Scientist: The surface this minibinder covers, on phosphoribosylglycinamide formyltransferase 1 from an Altiarchaeales archaeon, is mainly an exposed strand edge and the helix beside it.

The target sequence is: MKVHRMALAHGVKISGCTVMFVDEGKDTGPIIIQKAVPVLEDDTEDTLAERVMSAEKVAYSEALRLFGENRLQVLGDRVRILRKD

The starting binder is: SVFSPFKLRIEGFSLDFLRSDPSIGLAIRRPGSNNRLALFLRPDSDDEDKFIVEIRLYSGDDSEVLETLRFSKDVSLEEIQEKFEEAREELRR

Predicted complex (target, then binder):
């Protein structure tokens, strides 16, 4: 909840999530999917959290599906999403 | 490169990286958060017919394993995803 409380306190207009590769160490890998969600004028911490969590579910589910289908190609610090056969 | 690609074999996929030293994971992060929630997959060093899924919470340079699961090669991605979603909802990230 802290991140949503801070977003509301600072008047942030856009929130969301990022799905990326990571290794076991401290480094993060390239970005797979990002989703933005609006922060609405009448949002509470709970309504913003629910909107972000819905976007996270969609983004992570898609990333995991693409990973399992072997459709994520890492090219340097970028990810190419391959077409389904 | 910061990241080495690999294939995962879980019900219809290939897991060609069982001998690799580094585990590879998929993480999700919110803007402005220092935290990342990640799934890591690695071979089970004690049972070559299984693999381990760790659900990890990263906070800056620190990490915590929230759950360790052992699966046979036949586990579905849907089962793994369900466990990840349970952990994510508990953390409300």
């Amino acid at each position: 909840m802290k991140v949503h409380r801070m977003a509301l306190a600072h008047g942030v207009k856009i929130s969301g999530c990022t799905v990326m590769f990571v290794d076991e160490g401290k480094d993060t890998g390239p970005i797979i999917i990002q989703k933005a969600v609006p922060v609405l004028e009448d949002d509470t911490e709970d309504t913003l959290a629910e909107r972000v969590m819905s976007a996270e579910k969609v983004a992570y589910s898609e990333a995991l599906r693409l990973f399992g289908e072997n459709r994520l190609q890492v090219l340097g610090d970028r990810v190419r999403i391959l077409r389904k056969d | 490169s910061v990241f080495s690609p690999f294939k995962l074999r879980i019900e219809g996929f290939s897991l060609d990286f069982l001998r690799s030293d580094p585990s590879i994971g998929l993480a999700i992060r919110r803007p402005g958060s220092n935290n990342r929630l990640a799934l890591f997959l690695r071979p089970d060093s004690d049972d070559e017919d299984k693999f381990i899924v760790e659900i990890r919470l990263y906070s800056g340079d620190d990490s915590e394993v929230l759950e360790t699961l052992r699966f046979s090669k036949d586990v579905s991605l849907e089962e793994i995803q369900e466990k990840f979603e349970e952990a994510r909802e508990e953390l409300r990230r």

Colleague: The binder's first strand pairs with target T18 to V22, while its helix lies against the target helix around Y60. All structures and outcomes here are model predictions, untested by experiment. Each variant is compared with the template, the best design so far.

Scientist: Take binder mutation Q81L, in the helix. The glutamine hydrogen-bonds to target S61.

Colleague: It ranks about the same, so the template stays. Leucine touches target Y60, S61 and L64, and that packing may just offset the lost hydrogen bond.

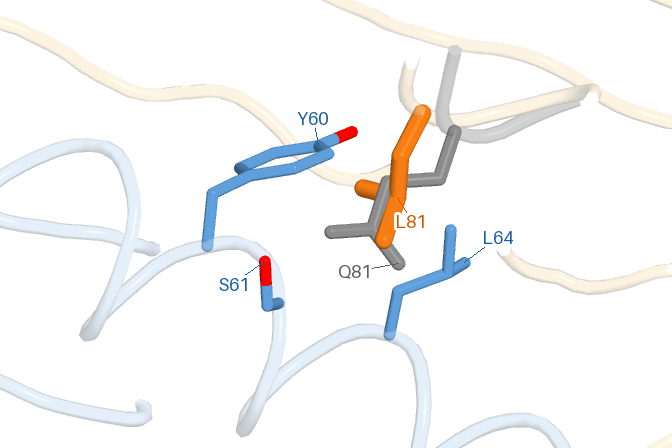
Q81L near target Y60, S61 and L64, with the old side chain gray, the new one orange and target residues blue. These views use one predicted model apiece and draw its polar contacts as dashes; some don't hold up in repeat predictions, and the text doesn't count them.

Scientist: What about F84Q? That helix phenylalanine rests against target Y60.

Colleague: The variant ranks worse and is dropped. The model cannot place the binder with confidence, which suggests Y60 needs a large nonpolar neighbor here.

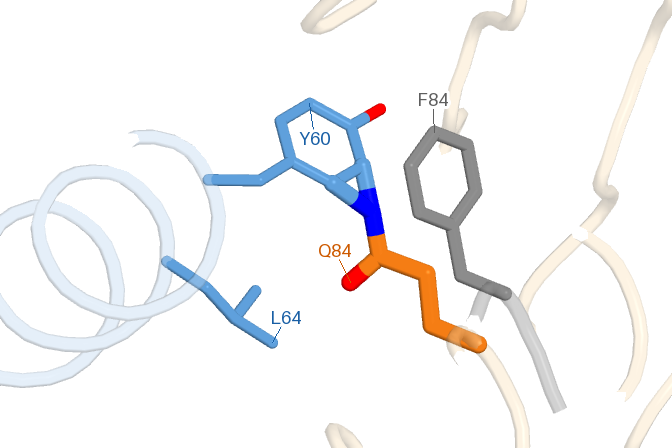
F84Q beside target Y60 and L64.

Scientist: In the first strand, A27 pairs its backbone with target M20 and touches V22. How does A27V do?

Colleague: Worse than the template, with no reliable binding arrangement. Valine usually suits strands, but its branched side chain may crowd this pairing. Alanine stays.

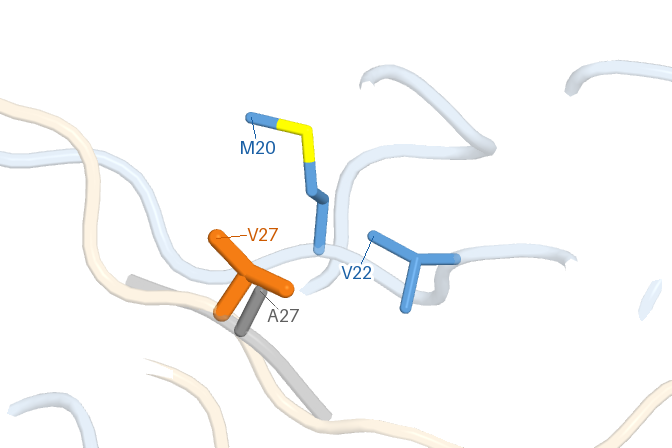
A27V with target M20 and V22.

Scientist: Next door is L26A. The leucine sits among target F21, I32, Y60, A63, L64 and F67, and its backbone hydrogen-bonds to Y60.

Colleague: This ranks worse, and the docking becomes uncertain. Alanine probably leaves that hydrophobic pocket unfilled, so leucine is retained.

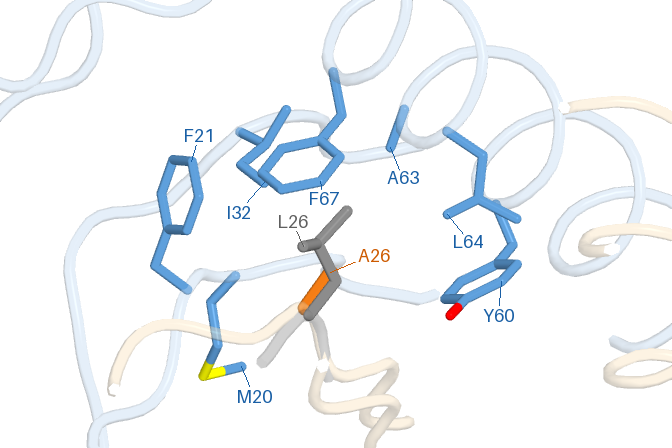
L26A amid target F21, I32, Y60, A63, L64 and F67.

Scientist: And P5E, at a loop proline with no lasting target contact?

Colleague: It ranks better and becomes the template. The glutamate makes no lasting contact either. Binder R36 gains a hydrogen bond to the backbone of target K26, and binder K7 leaves target N70, but the contacts don't clearly explain the gain.

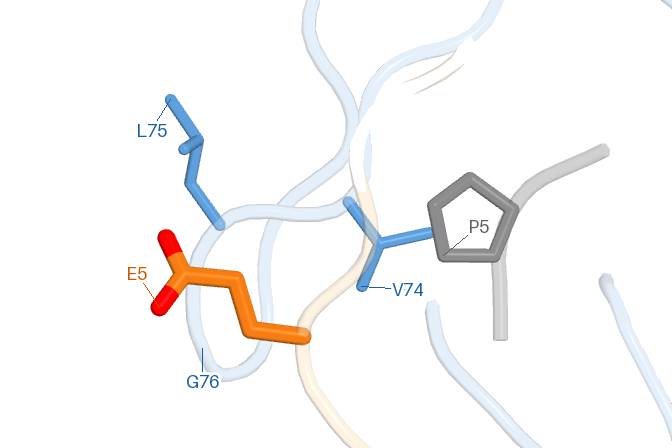
P5E near target V74, L75 and G76, with the old binder laid onto the new pose.

Scientist: What happens with S23R? This loop serine touches target E24 and pairs with it backbone to backbone.

Colleague: The ranking is essentially unchanged, and serine stays. Arginine keeps both interactions without forming a salt bridge, and binder L8 now reaches target F21. The backbone seems to matter more than the side chain here.

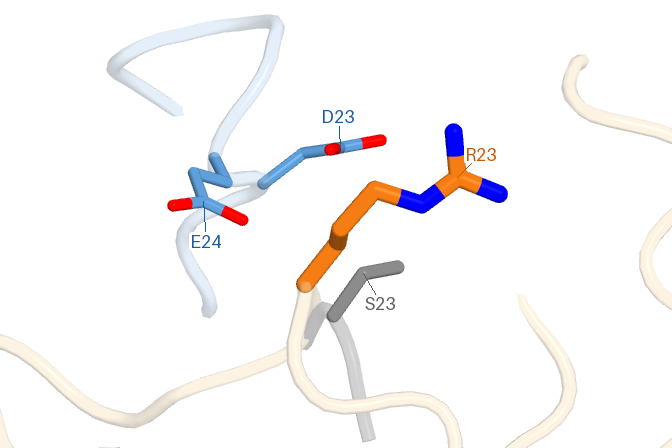
S23R beside target D23 and E24.

Scientist: Consider F3L/R88L. Loop residue F3 touches target F21, and helix residue R88 forms a salt bridge with target E56.

Colleague: The pair ranks better and is carried forward. L3 has no persistent contact, while L88 lies against E56 without the bridge. Binder R92 also reaches target M1 and A49. The helix may be settling differently, but neither mutation can be credited alone.

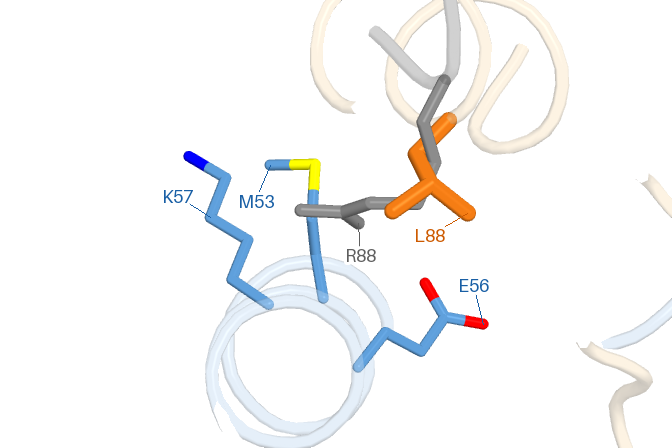
R88L with target M53, E56 and K57.

Scientist: How about P31S, just past the first strand? Proline lies against target S15 and G16.

Colleague: That gives a better-ranked variant, our new template. Serine keeps those contacts and adds a backbone hydrogen bond with G16. Unlike proline, it has a backbone NH to donate, so it plausibly extends the strand pairing.

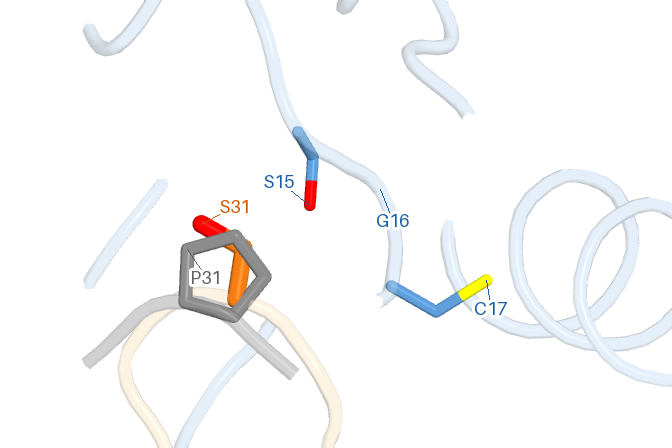
P31S alongside target S15, G16 and C17.

Scientist: Now R9E/E11D/L41F/R92Y. Loop residue R9 grazes target G68, while E11 in the loop and L41 in the second strand have no regular contact. R92 touches target M53 and forms a salt bridge with E50.

Colleague: Together they rank better, and all are kept. F41 reaches target L64 and F67, Y92 rests on M53 without the bridge, and E9 and D11 hold no contact. Binder F17 and I24 also meet target F67 and F21, respectively. Wider hydrophobic coverage may be responsible, though no mutation is isolated.

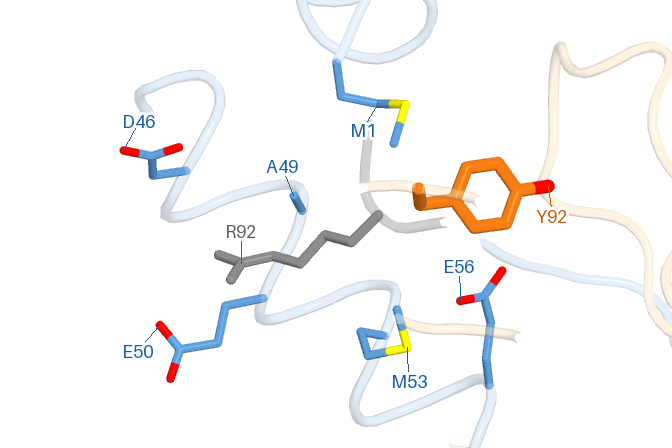
R92Y near target A49, E50, M53 and E56.

Scientist: In the third strand, R56 forms a salt bridge with target E24. What does R56L do?

Colleague: It ranks worse and is discarded. Leucine loses touch with E24, and binder F41 slips off target F67. The acidic E24 probably prefers a polar partner.

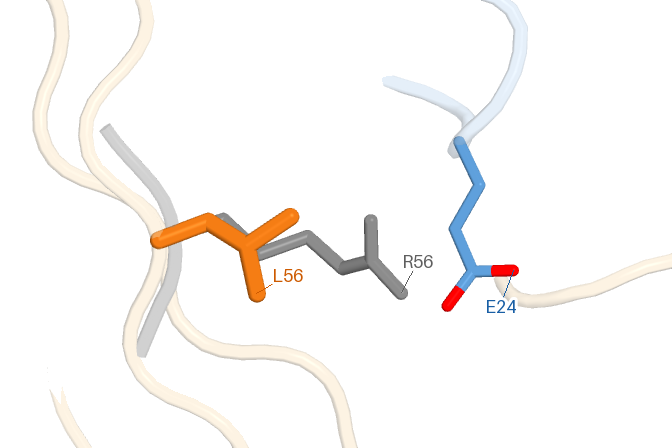
R56L opposite target E24.

Scientist: And L26H? In this template, the leucine contacts target F21, Y60, A63 and F67.

Colleague: The variant ranks far worse, so leucine stays. Histidine still touches F21, Y60 and F67, but loses A63 and the backbone hydrogen bond to Y60. Binder S23 also loses its backbone bond with target E24. Taken with alanine, this suggests the pocket needs both bulk and nonpolar character.

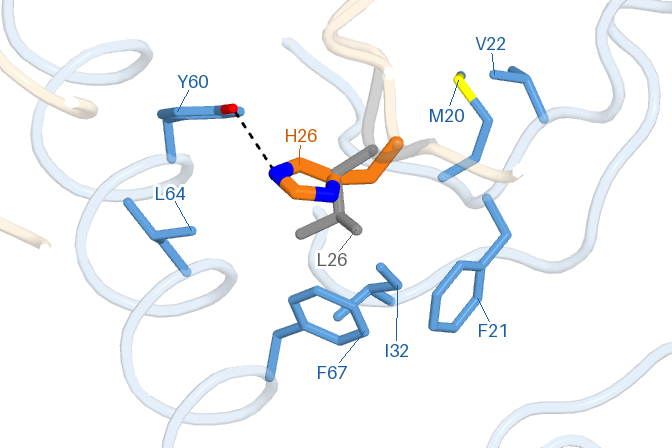
L26H among target F21, I32, Y60, L64 and F67.

Scientist: Take I28V/L69H/Q81L. First-strand I28 touches target C17, V19, E56 and Y60. Fourth-strand L69 has no stable contact, and Q81 touches target S61 and hydrogen-bonds to the K57 backbone.

Colleague: This combination ranks better and takes over as template. V28 keeps the same partners, H69 makes no stable contact, and L81 meets target Y60, S61 and L64. Binder L39 and Y58 gain hydrogen bonds with target Y60 and E24, respectively. The fit may be snugger, but Q81L alone made no difference earlier, so the credit is unresolved.

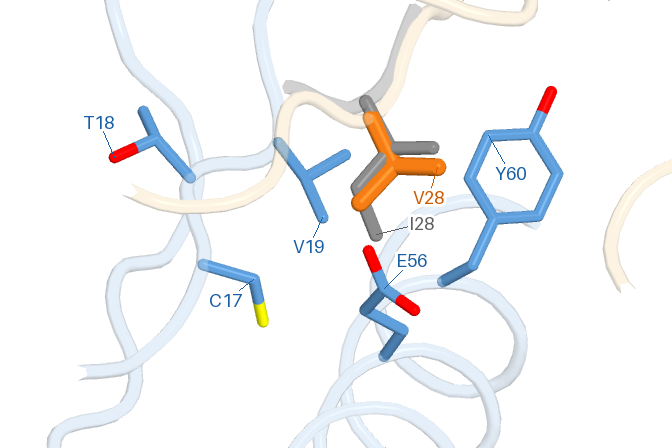
I28V against target C17, V19, E56 and Y60.

Scientist: What of F13Y/R56Q/Y92V? Loop residue F13 touches target G68, R56 now only brushes E24, and Y92 rests on M53.

Colleague: It ranks level with the template and isn't adopted. Y13 spreads across target R65, G68 and E69, Q56 hydrogen-bonds to E24, and V92 still touches M53. However, binder R30 loses target H4, and binder D61 sits near the like-charged target D27. Gains and losses may cancel.

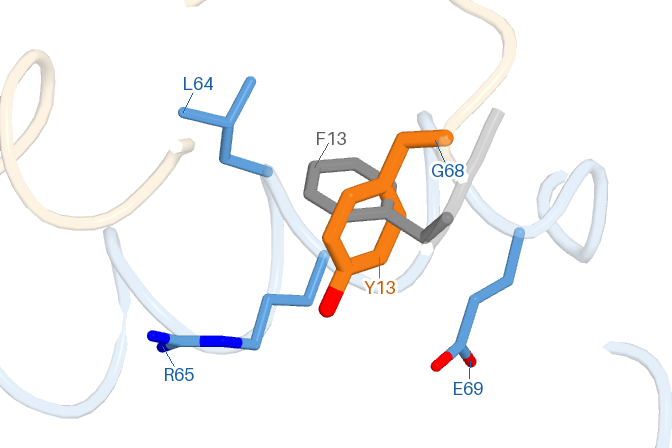
F13Y by target R65, G68 and E69.

Scientist: Then I10R/R29Q/E89D. Loop residue I10 has no consistent contact, and R29 pairs its backbone with target T18. Helix residue E89 touches target M53 and K57, forming a salt bridge with the lysine.

Colleague: The ranking hardly moves, and the template stands. R10 finds no consistent partner, Q29 keeps the pairing, and the shorter D89 keeps the bridge but loses the packing. Preserving those polar links may be enough.

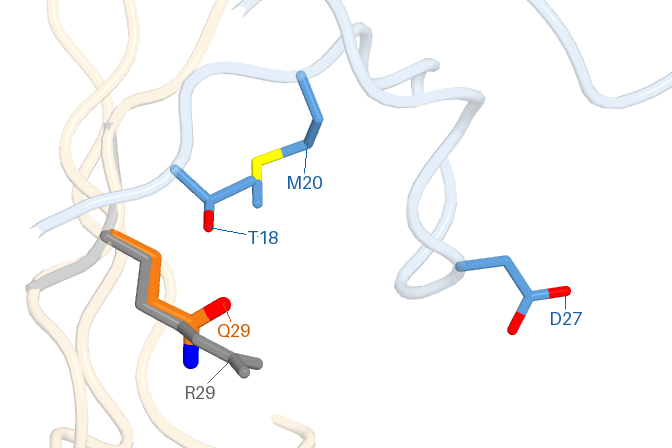
R29Q, as part of the combined variant, near target T18, M20 and D27.

Scientist: And R29Q by itself, at that same pairing with target T18?

Colleague: Again it ranks about the same, so arginine remains. Glutamine preserves the backbone hydrogen bond, which presumably needs neither side chain in particular.

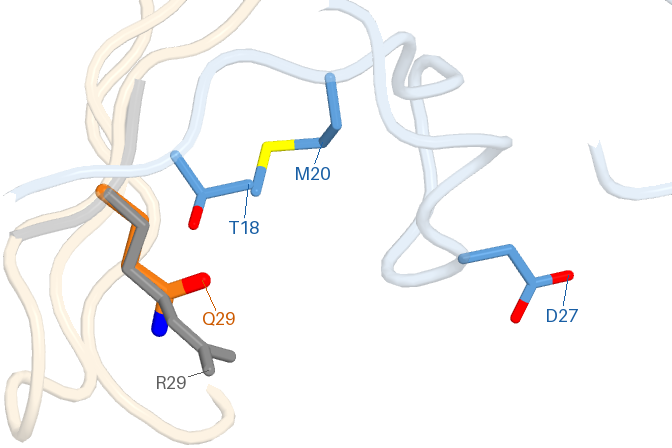
R29Q alone, near target T18, M20 and D27.

Scientist: What about V2L, at a loop valine with no sustained target contact?

Colleague: There is no appreciable change in rank, and valine stays. Leucine doesn't engage the target either, which likely explains it.

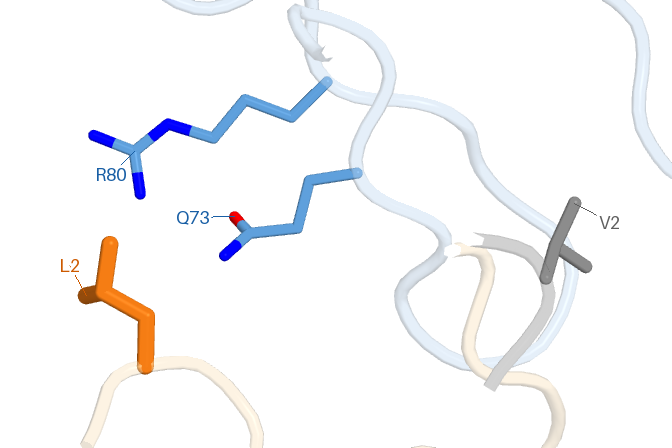
V2L near target Q73 and R80, with the old binder laid onto the new pose.

Scientist: Which design comes out best overall?

Colleague: The template carrying F3L/P5E/R9E/E11D/I28V/P31S/L41F/L69H/Q81L/R88L/R92Y. It ranks far better than the start, and its predicted interface is confident.

Its sequence is: SVLSEFKLEIDGFSLDFLRSDPSIGLAVRRSGSNNRLALFFRPDSDDEDKFIVEIRLYSGDDSEVLETHRFSKDVSLEEILEKFEEALEELYR

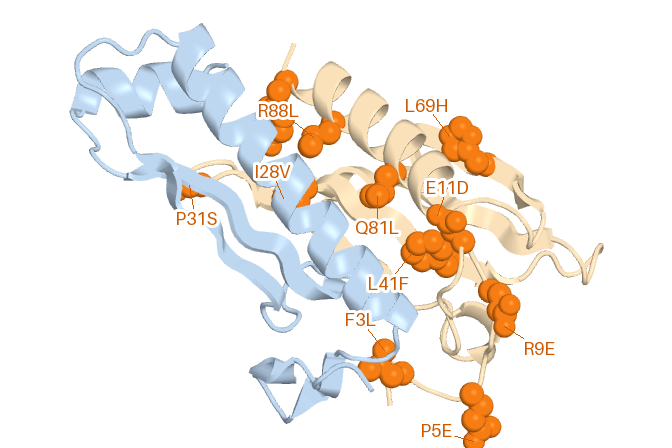
The whole final complex, with the target pale blue, the binder pale orange and side chains that differ from the start as orange spheres.

Scientist: So what does this target want from a binder?

Colleague: The predictions favor backbone pairing along target G16 to E24, through binder positions 23, 25, 27, 29 and 31. They prefer a small alanine at 27 and serine over proline at 31, while 23 and 29 tolerate other polar side chains.

They also favor leucine at binder 26, filling the pocket between target F21, Y60 and F67, and phenylalanine at 84 against Y60. In the best design, binder V28, F41, L81, L88 and Y92 extend the packing, though their separate benefits are unproven. Around the edge, binder R30 and E89 form salt bridges with target E56 and K57, and a polar residue at binder 56 appears to suit target E24.

The predictions argue against shrinking binder 26 or making it polar, branching at 27, glutamine in place of the ring at 84, and leucine at 56.